# Varying a nanobody against Hydantoin utilization protein C

The target is Hydantoin utilization protein C from Actinomycetes, possibly a single domain of it. The binder is a 126-residue nanobody with three binding loops, CDR1 to CDR3.

Target sequence: MCLGIPGQVVRMLEGYGGQLALVDVAGEHRKVNIGMLPEETFARGDWVIIHMGFVVEKTDKAGAAAAMSGLKLMGTGIGIEDPP

Starting binder: EVQLVESGGGVVQPGGSLRLSCAASGFTVSEYHMYWYRQAAGIERELIASILTDGSELYVKSVKGRFTISRDNSENTMYLQMNSLRAEDTGLYYCAKNDQPPDVWISGSGPYEIYWGQGTLVTVSS

The two are predicted to dock like this:
Amino acid sequence: MCLGIPGQVVRMLEGYGGQLALVDVAGEHRKVNIGMLPEETFARGDWVIIHMGFVVEKTDKAGAAAAMSGLKLMGTGIGIEDPP
Amino acid sequence: EVQLVESGGGVVQPGGSLRLSCAASGFTVSEYHMYWYRQAAGIERELIASILTDGSELYVKSVKGRFTISRDNSENTMYLQMNSLRAEDTGLYYCAKNDQPPDVWISGSGPYEIYWGQGTLVTVSS
Repeated sequence: MCLGIPGQVVRMLEGYGGQLALVDVAGEHRKVNIGMLPEETFARGDWVIIHMGFVVEKTDKAGAAAAMSGLKLMGTGIGIEDPP
Repeated sequence: EVQLVESGGGVVQPGGSLRLSCAASGFTVSEYHMYWYRQAAGIERELIASILTDGSELYVKSVKGRFTISRDNSENTMYLQMNSLRAEDTGLYYCAKNDQPPDVWISGSGPYEIYWGQGTLVTVSS
């Protein structure tokens, strides 16, 4: 079971068919692939859950905070967490 | 040197099947996330399927249930099995990898490069 990493969209990146976005993850900007959710729209300020460089879920501030709390409970490693 | 060579494209009737192959050299396919993209005329390339280093398979909604991505590590080759093909699946199909390792994060300020093959054409028409 994979634990998702929360982030907040900074902007979409040009090139790559619109498949990359710049996402703020804990104060660092990362390139993340949003192409698995082509039906979703992404804009600055949107909250996302990231797995292995891909956005797997669009969420809100509360969902991102919950994901961050789970990561902090597990320390600095991104470990596999059993399902709830 | 990284090379990706697609093959298996062709002309097929609606409802038909094709299997695309992506022969890789210069790297080990199981060590990177691998991708299939397609490009219809006049449209930007769109990501349609990914196989991640942990074996997870991701698909966009439009192909989920019809296409299957896989890899054969002994042949260093990725595949895309396409079933129930439709006219809208017509396009040039590319396999791809990025140059970044699969660890969690690709730096926003760092280099980011996608290596592409030359593509293989799939035409679905009656």

The site spans target strands, which carry Arg30, Lys31, His51 and Phe54, and loops, which carry Tyr16, Met36, Met52 and Gly53. Numbering is sequential along each chain and follows no antibody scheme.

Every structure and binding outcome here is computed, not measured. Each candidate is built from and compared with the baseline, the best design so far. The starting binder has no reliable placement on the target, so its contacts are unknown.

## 1. L52F, S107Y and S109I

The binder is altered by L52F in CDR2 and by S107Y and S109I in CDR3, all of which add bulk. Its predicted grip on the target is thereby loosened. With no dependable model of the complex, the cause stays open, and the baseline stands.

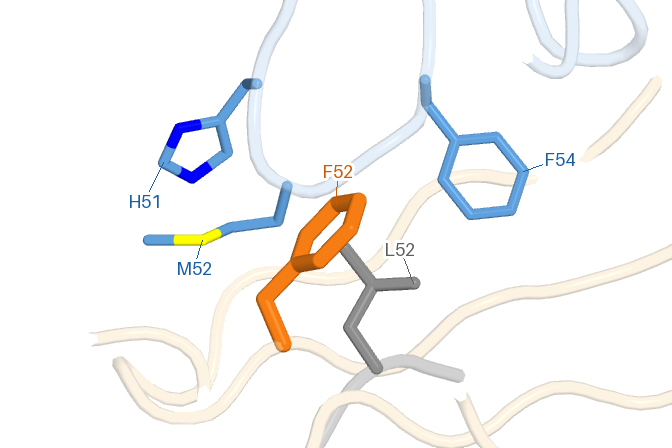
L52F near target His51, Met52 and Phe54, with the old side chain gray, the new one orange and target residues blue. Here and below, any dashes link polar atoms that lie close in one sampled model; the description keeps to bonds found in a majority of the models.

## 2. S50Y, L58F and S107Q

This candidate puts aromatic rings at CDR2 positions 50 and 58 and a longer polar side chain at CDR3 position 107. Computed affinity following these mutations turns out lower. The placement remains uncertain, no single mutation can be blamed, and none is kept.

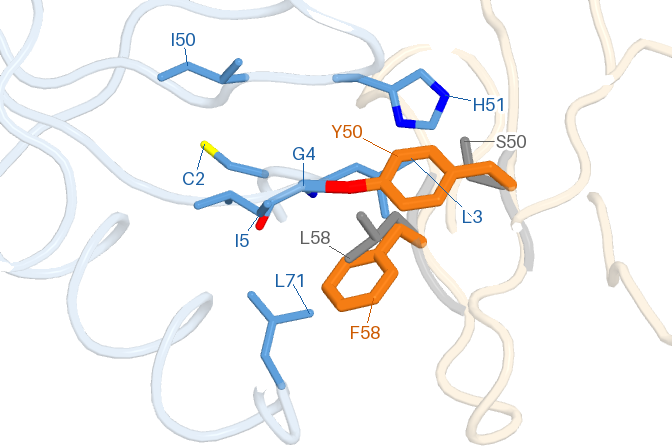
L58F and S50Y in overlaid binders, with target residues including Cys2, Ile50 and His51.

## 3. W105V

The large indole of CDR3 Trp105 gives way to a small, branched valine. The way I see it, W105V is a predicted loss for binding. Less nonpolar surface to bury is a possible reason, though no contacts are available to confirm it. Trp105 stays.

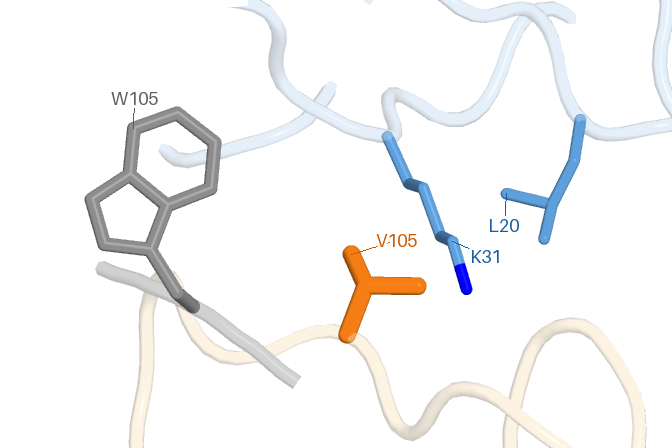
W105V in overlaid binders, with target Leu20 and Lys31.

## 4. L52A and I106V

Two aliphatic side chains are trimmed, Leu52 in CDR2 and Ile106 in CDR3. The short version for this pair: likely worse binding in the prediction. The modelled complex is too uncertain to say why, and both mutations are dropped.

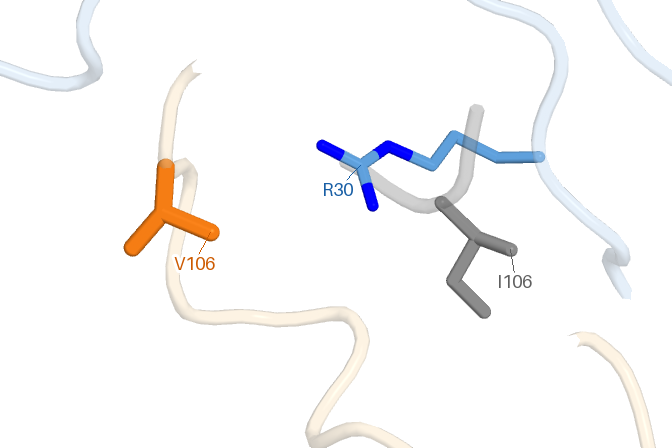
I106V in overlaid binders, with target Arg30.

## 5. H33W

The binder is altered by H33W, which replaces a compact polar ring in CDR1 with a larger, greasier one. Its modelled grip weakens as a result. No trustworthy contacts explain this, and the baseline keeps His33.

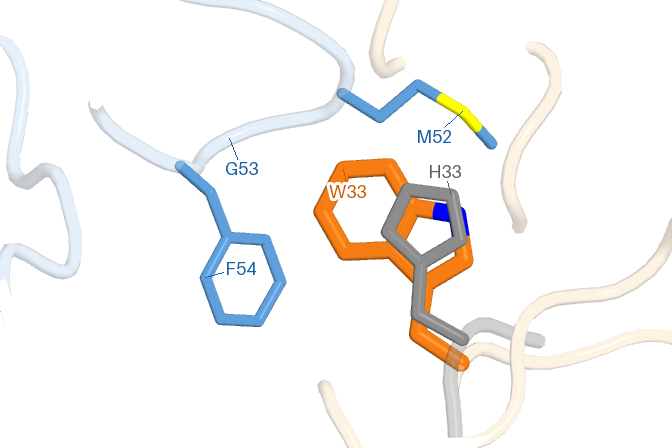
H33W with target Met52, Gly53 and Phe54.

## 6. G110Y

CDR3 Gly110, which has no side chain, becomes tyrosine. Predicted affinity following G110Y turns out about the same. The position may have room for a ring without any use for it, but the placement is still unresolved. The baseline does not change.

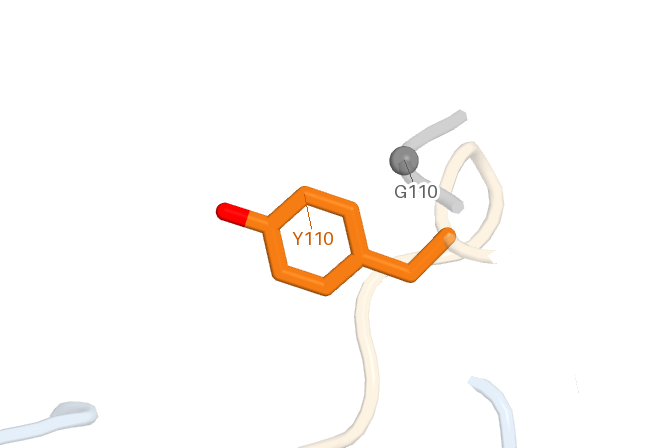
G110Y, with no target residue close enough to be drawn.

## 7. I106F

CDR3 Ile106 trades its branched side chain for a flat aromatic one. As I read the calculation, I106F is a gain for binding.

The binder now takes a well-defined position, with Phe106 against target Arg30, Val32, Ile50 and Gly53. The ring plausibly covers this patch, including the nonpolar stem of the arginine, better than isoleucine does. This candidate becomes the baseline.

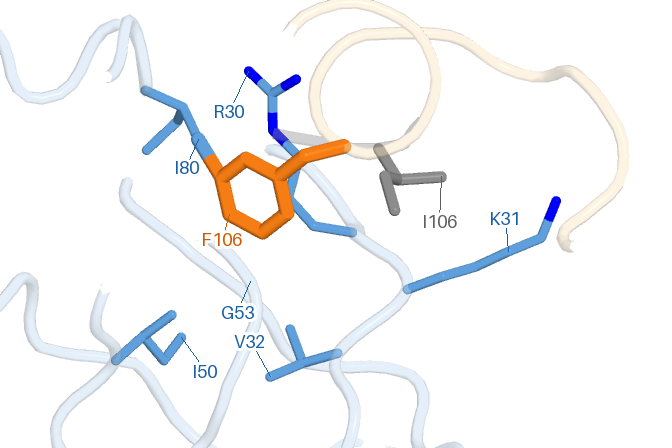
I106F with target residues including Arg30, Val32, Ile50 and Gly53.

## 8. Y35F

CDR1 Tyr35 rests against target Phe54, and this mutation removes only its hydroxyl. The short version for Y35F: binding is expected to be worse.

The candidate has no clear placement. Since the ring survives, the hydroxyl presumably matters, although the contact with the target does not show how. Tyr35 is retained.

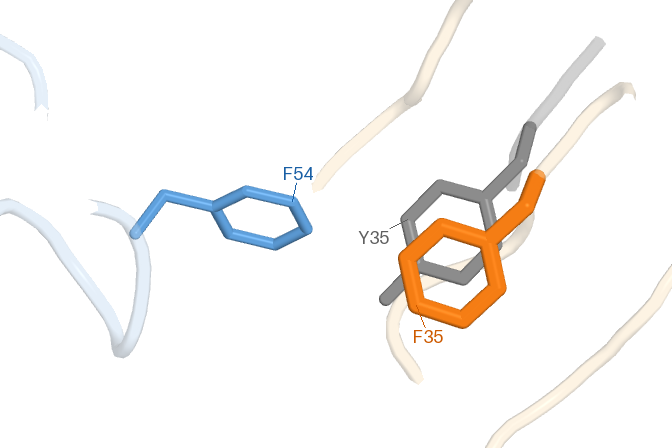
Y35F with target Phe54.

## 9. L58G

CDR2 Leu58 nestles among target Met36, Phe54 and Val56. The binder is altered by L58G, and its predicted grip is thereby greatly loosened.

The model no longer settles on a binding position. Glycine probably leaves this hydrophobic patch uncovered and may also make the backbone more mobile. Leu58 stays.

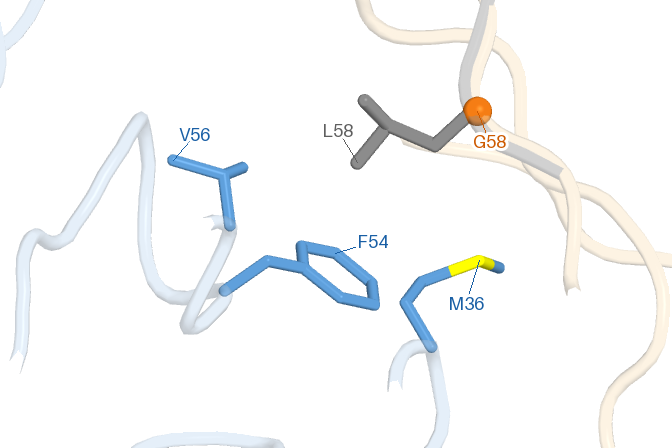
L58G in overlaid binders, with target Met36, Phe54 and Val56.

## 10. S50K, L52I and S107G

In CDR2, Ser50 grazes target Met36 and Phe54, while Leu52 lies against target Met52 and Phe54. CDR3 Ser107 just brushes target Arg30. Computed affinity following S50K, L52I and S107G turns out far lower.

The new contacts cannot be assigned. A long, charged lysine beside a hydrophobic patch is one suspect, but altered branching at 52 or a looser CDR3 could also contribute. All three are discarded.

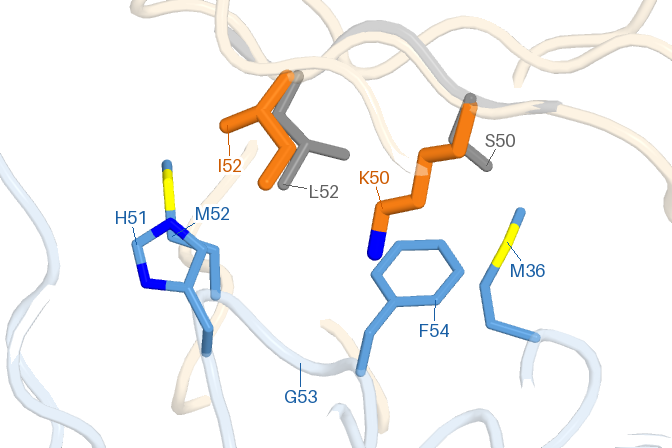
L52I and S50K in overlaid binders, with target residues including Met36, Met52 and Phe54.

## 11. W105P and Y112F

In CDR3, Trp105 lies over target Gly53, and Tyr112 touches target Tyr16 and Leu20 while hydrogen bonding to Asn33. The way I see it, W105P with Y112F is a large predicted loss for binding.

No reliable complex emerges. Proline removes the indole and restricts the backbone, while phenylalanine lacks the hydroxyl that likely bonds to target Asn33. Either could be responsible, and neither is kept.

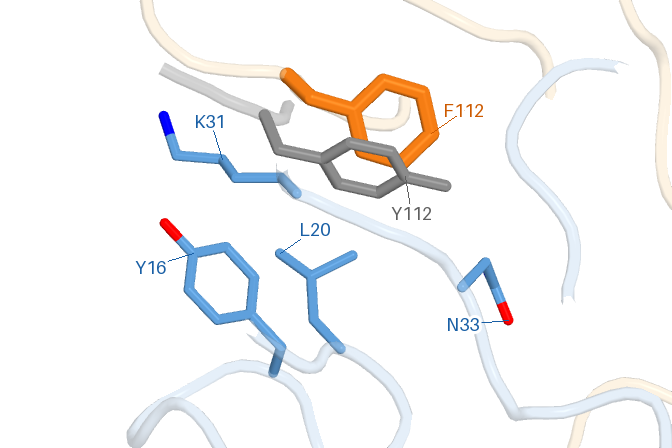
Y112F in overlaid binders, with target Tyr16, Leu20, Lys31 and Asn33.

## 12. D103E and G108A

Neither Asp103 nor Gly108, both in CDR3, has a lasting contact with the target. The short version for D103E with G108A: likely better binding, by computation.

Ala108 now meets target His29, and its backbone hydrogen bonds to target Lys31. The backbones of binder Phe106 and Ser107 also gain bonds to that lysine, while Glu103 finds no steady partner. Alanine may steady the loop in a shape that suits the target strand, though its effect is not separated from that of D103E. Both enter the baseline.

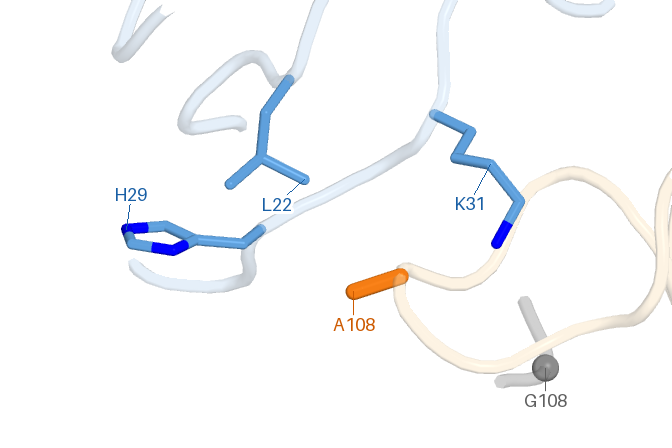
G108A in overlaid binders, with target Leu22, His29 and Lys31.

## 13. L58Y

CDR2 Leu58 still contacts target Met36, Phe54 and Val56. The binder is altered by L58Y, which leaves its modelled grip much weaker.

The placement becomes uncertain. Since glycine also does badly here, the patch seems to need a nonpolar side chain of moderate size, and tyrosine may be too long, rigid or polar. The baseline keeps leucine.

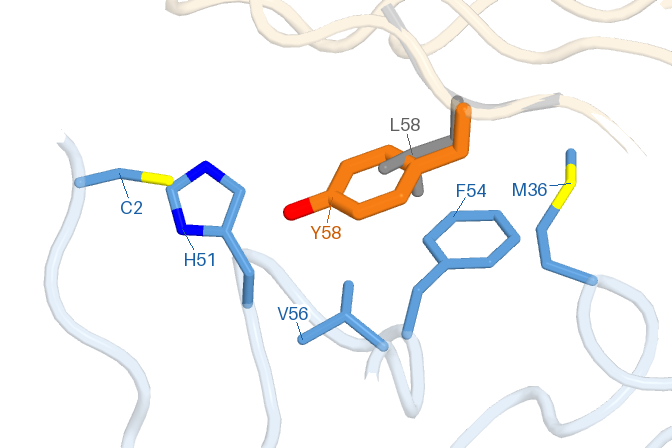
L58Y in overlaid binders, with target residues including Met36, Phe54 and Val56.

## 14. V29F, P102I and F106Q

CDR1 Val29 and CDR3 Pro102 make no persistent target contact. CDR3 Phe106 touches target Arg30, Val32 and Gly53 and shares a backbone-to-backbone hydrogen bond with Lys31. Predicted affinity following V29F, P102I and F106Q turns out far higher.

Ile102 now leans on target Met52. Gln106 keeps only the Arg30 contact and the backbone bond, and Phe29 has no steady target partner. Elsewhere, binder Ser50 settles against target Phe54, while binder Lys61 loses touch with target Glu39.

The new hydrophobic contact, perhaps helped by release from proline's rigidity, is a plausible cause, but no mutation is tested alone. All three pass into the baseline.

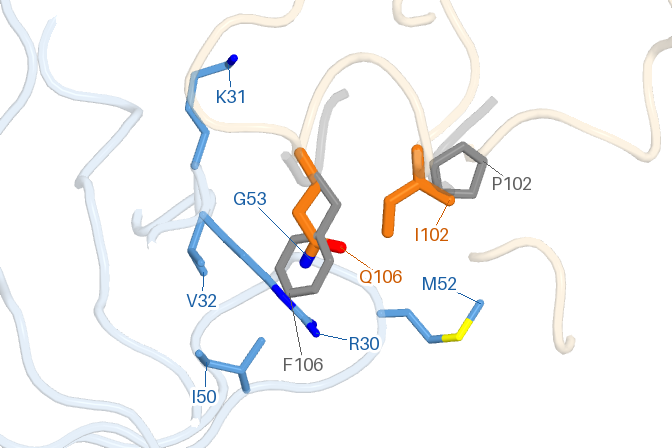
F106Q and P102I with target residues including Arg30, Lys31 and Met52.

## 15. L58F and Y112T

CDR2 Leu58 covers target Met36, Phe54 and Val56, while CDR3 Tyr112 contacts target Tyr16 and Leu20 and bonds to Asn33. To my eye, L58F with Y112T is a heavy loss for computed binding.

The binding position is no longer well defined. Threonine is probably too short to do tyrosine's two jobs, and phenylalanine may fit position 58 as poorly as tyrosine seems to. Neither is carried forward.

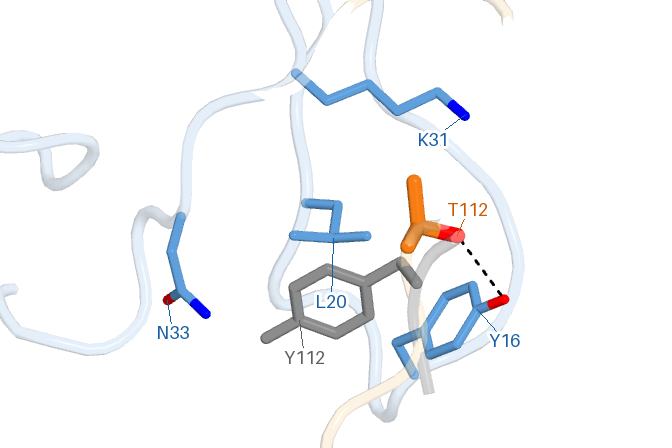
Y112T with target Tyr16, Leu20, Lys31 and Asn33.

## 16. S107E and A108Y

In CDR3, the Ser107 backbone hydrogen bonds to target Lys31, and Ala108 sits against target His29. The short version for S107E with A108Y: much worse binding is expected.

The model gives no dependable new contacts. Glutamate might look attractive near target Arg30 and Lys31, yet two larger side chains could displace a loop that binds through its backbone. The baseline stands.

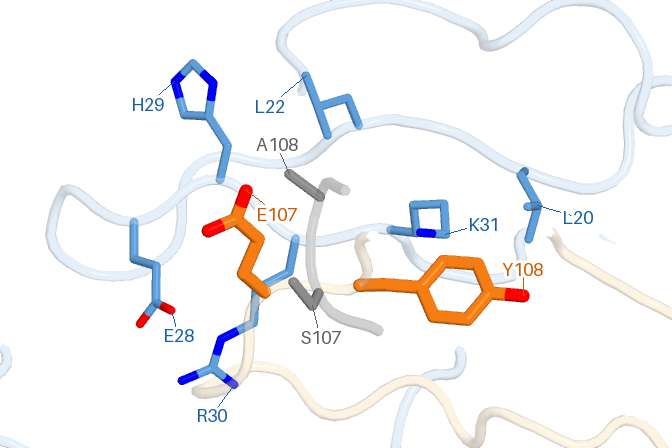
A108Y and S107E in overlaid binders, with target residues including His29, Arg30 and Lys31.

## 17. Y59K and A108L

CDR2 Tyr59 has only a glancing contact with target Met36, and CDR3 Ala108 touches target His29. The binder is altered by Y59K and A108L. Its predicted grip is thereby sharply loosened.

The candidate cannot be placed reliably. Leucine may crowd position 108, as suspected for tyrosine, but exchanging a ring for a charge at 59 could also be costly. Both are dropped.

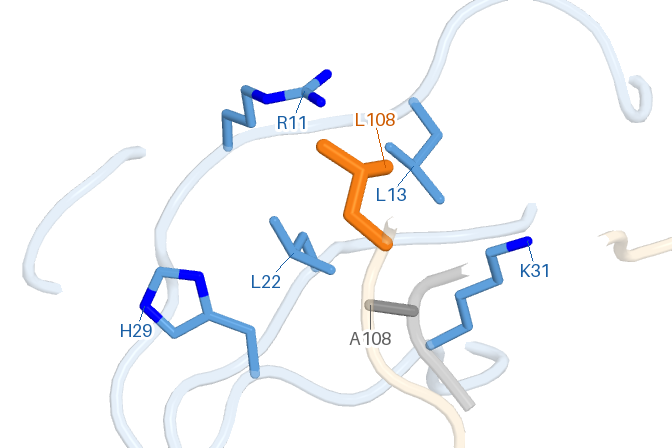
A108L with target residues including Leu22, His29 and Lys31.

## The best design and what the target wants

Candidate 14 is the best overall, with a confidently modelled interface and far better predicted binding than the start. It carries V29F, P102I, D103E, I106Q (by way of phenylalanine) and G108A.

Final binder: EVQLVESGGGVVQPGGSLRLSCAASGFTFSEYHMYWYRQAAGIERELIASILTDGSELYVKSVKGRFTISRDNSENTMYLQMNSLRAEDTGLYYCAKNDQPIEVWQSASGPYEIYWGQGTLVTVSS

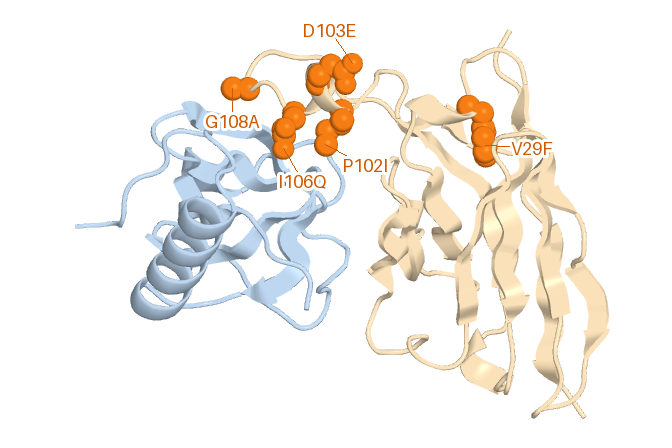
The whole final complex, with the target pale blue, the binder pale orange and side chains that differ from the start as orange spheres.

The predictions favor close, mostly nonpolar cover for target Met36, Met52, Phe54 and Val56. Binder Leu52, Leu58 and Ile102 supply aliphatic side chains, joined by framework Leu47 and Val60, the rings of His33 and Tyr35, and the small Ser50. Polar groups complete this region: binder His33 hydrogen bonds to the target Met52 backbone, and binder Asp54 and Ser56 to target His51.

They also favor a CDR3 that runs close to target Lys31, bonding to it through the backbone at binder positions 105, 106, 107 and 110. Around these bonds, the large Trp105 covers target Gly53, the small Ala108 fits against target His29, and Tyr112 offers a ring to target Tyr16 and Leu20 and a hydrogen bond to Asn33. Position 106 reaches target Arg30 with either phenylalanine or glutamine, so it need not be aromatic.

Single mutations argue against glycine or tyrosine at binder position 58, valine at 105, tryptophan at 33 and removing the Tyr35 hydroxyl. Less firmly, because the evidence comes from combined mutations, the predictions disfavor bulky residues at 50, 107 and 108 and the replacement of Leu52 or Tyr112.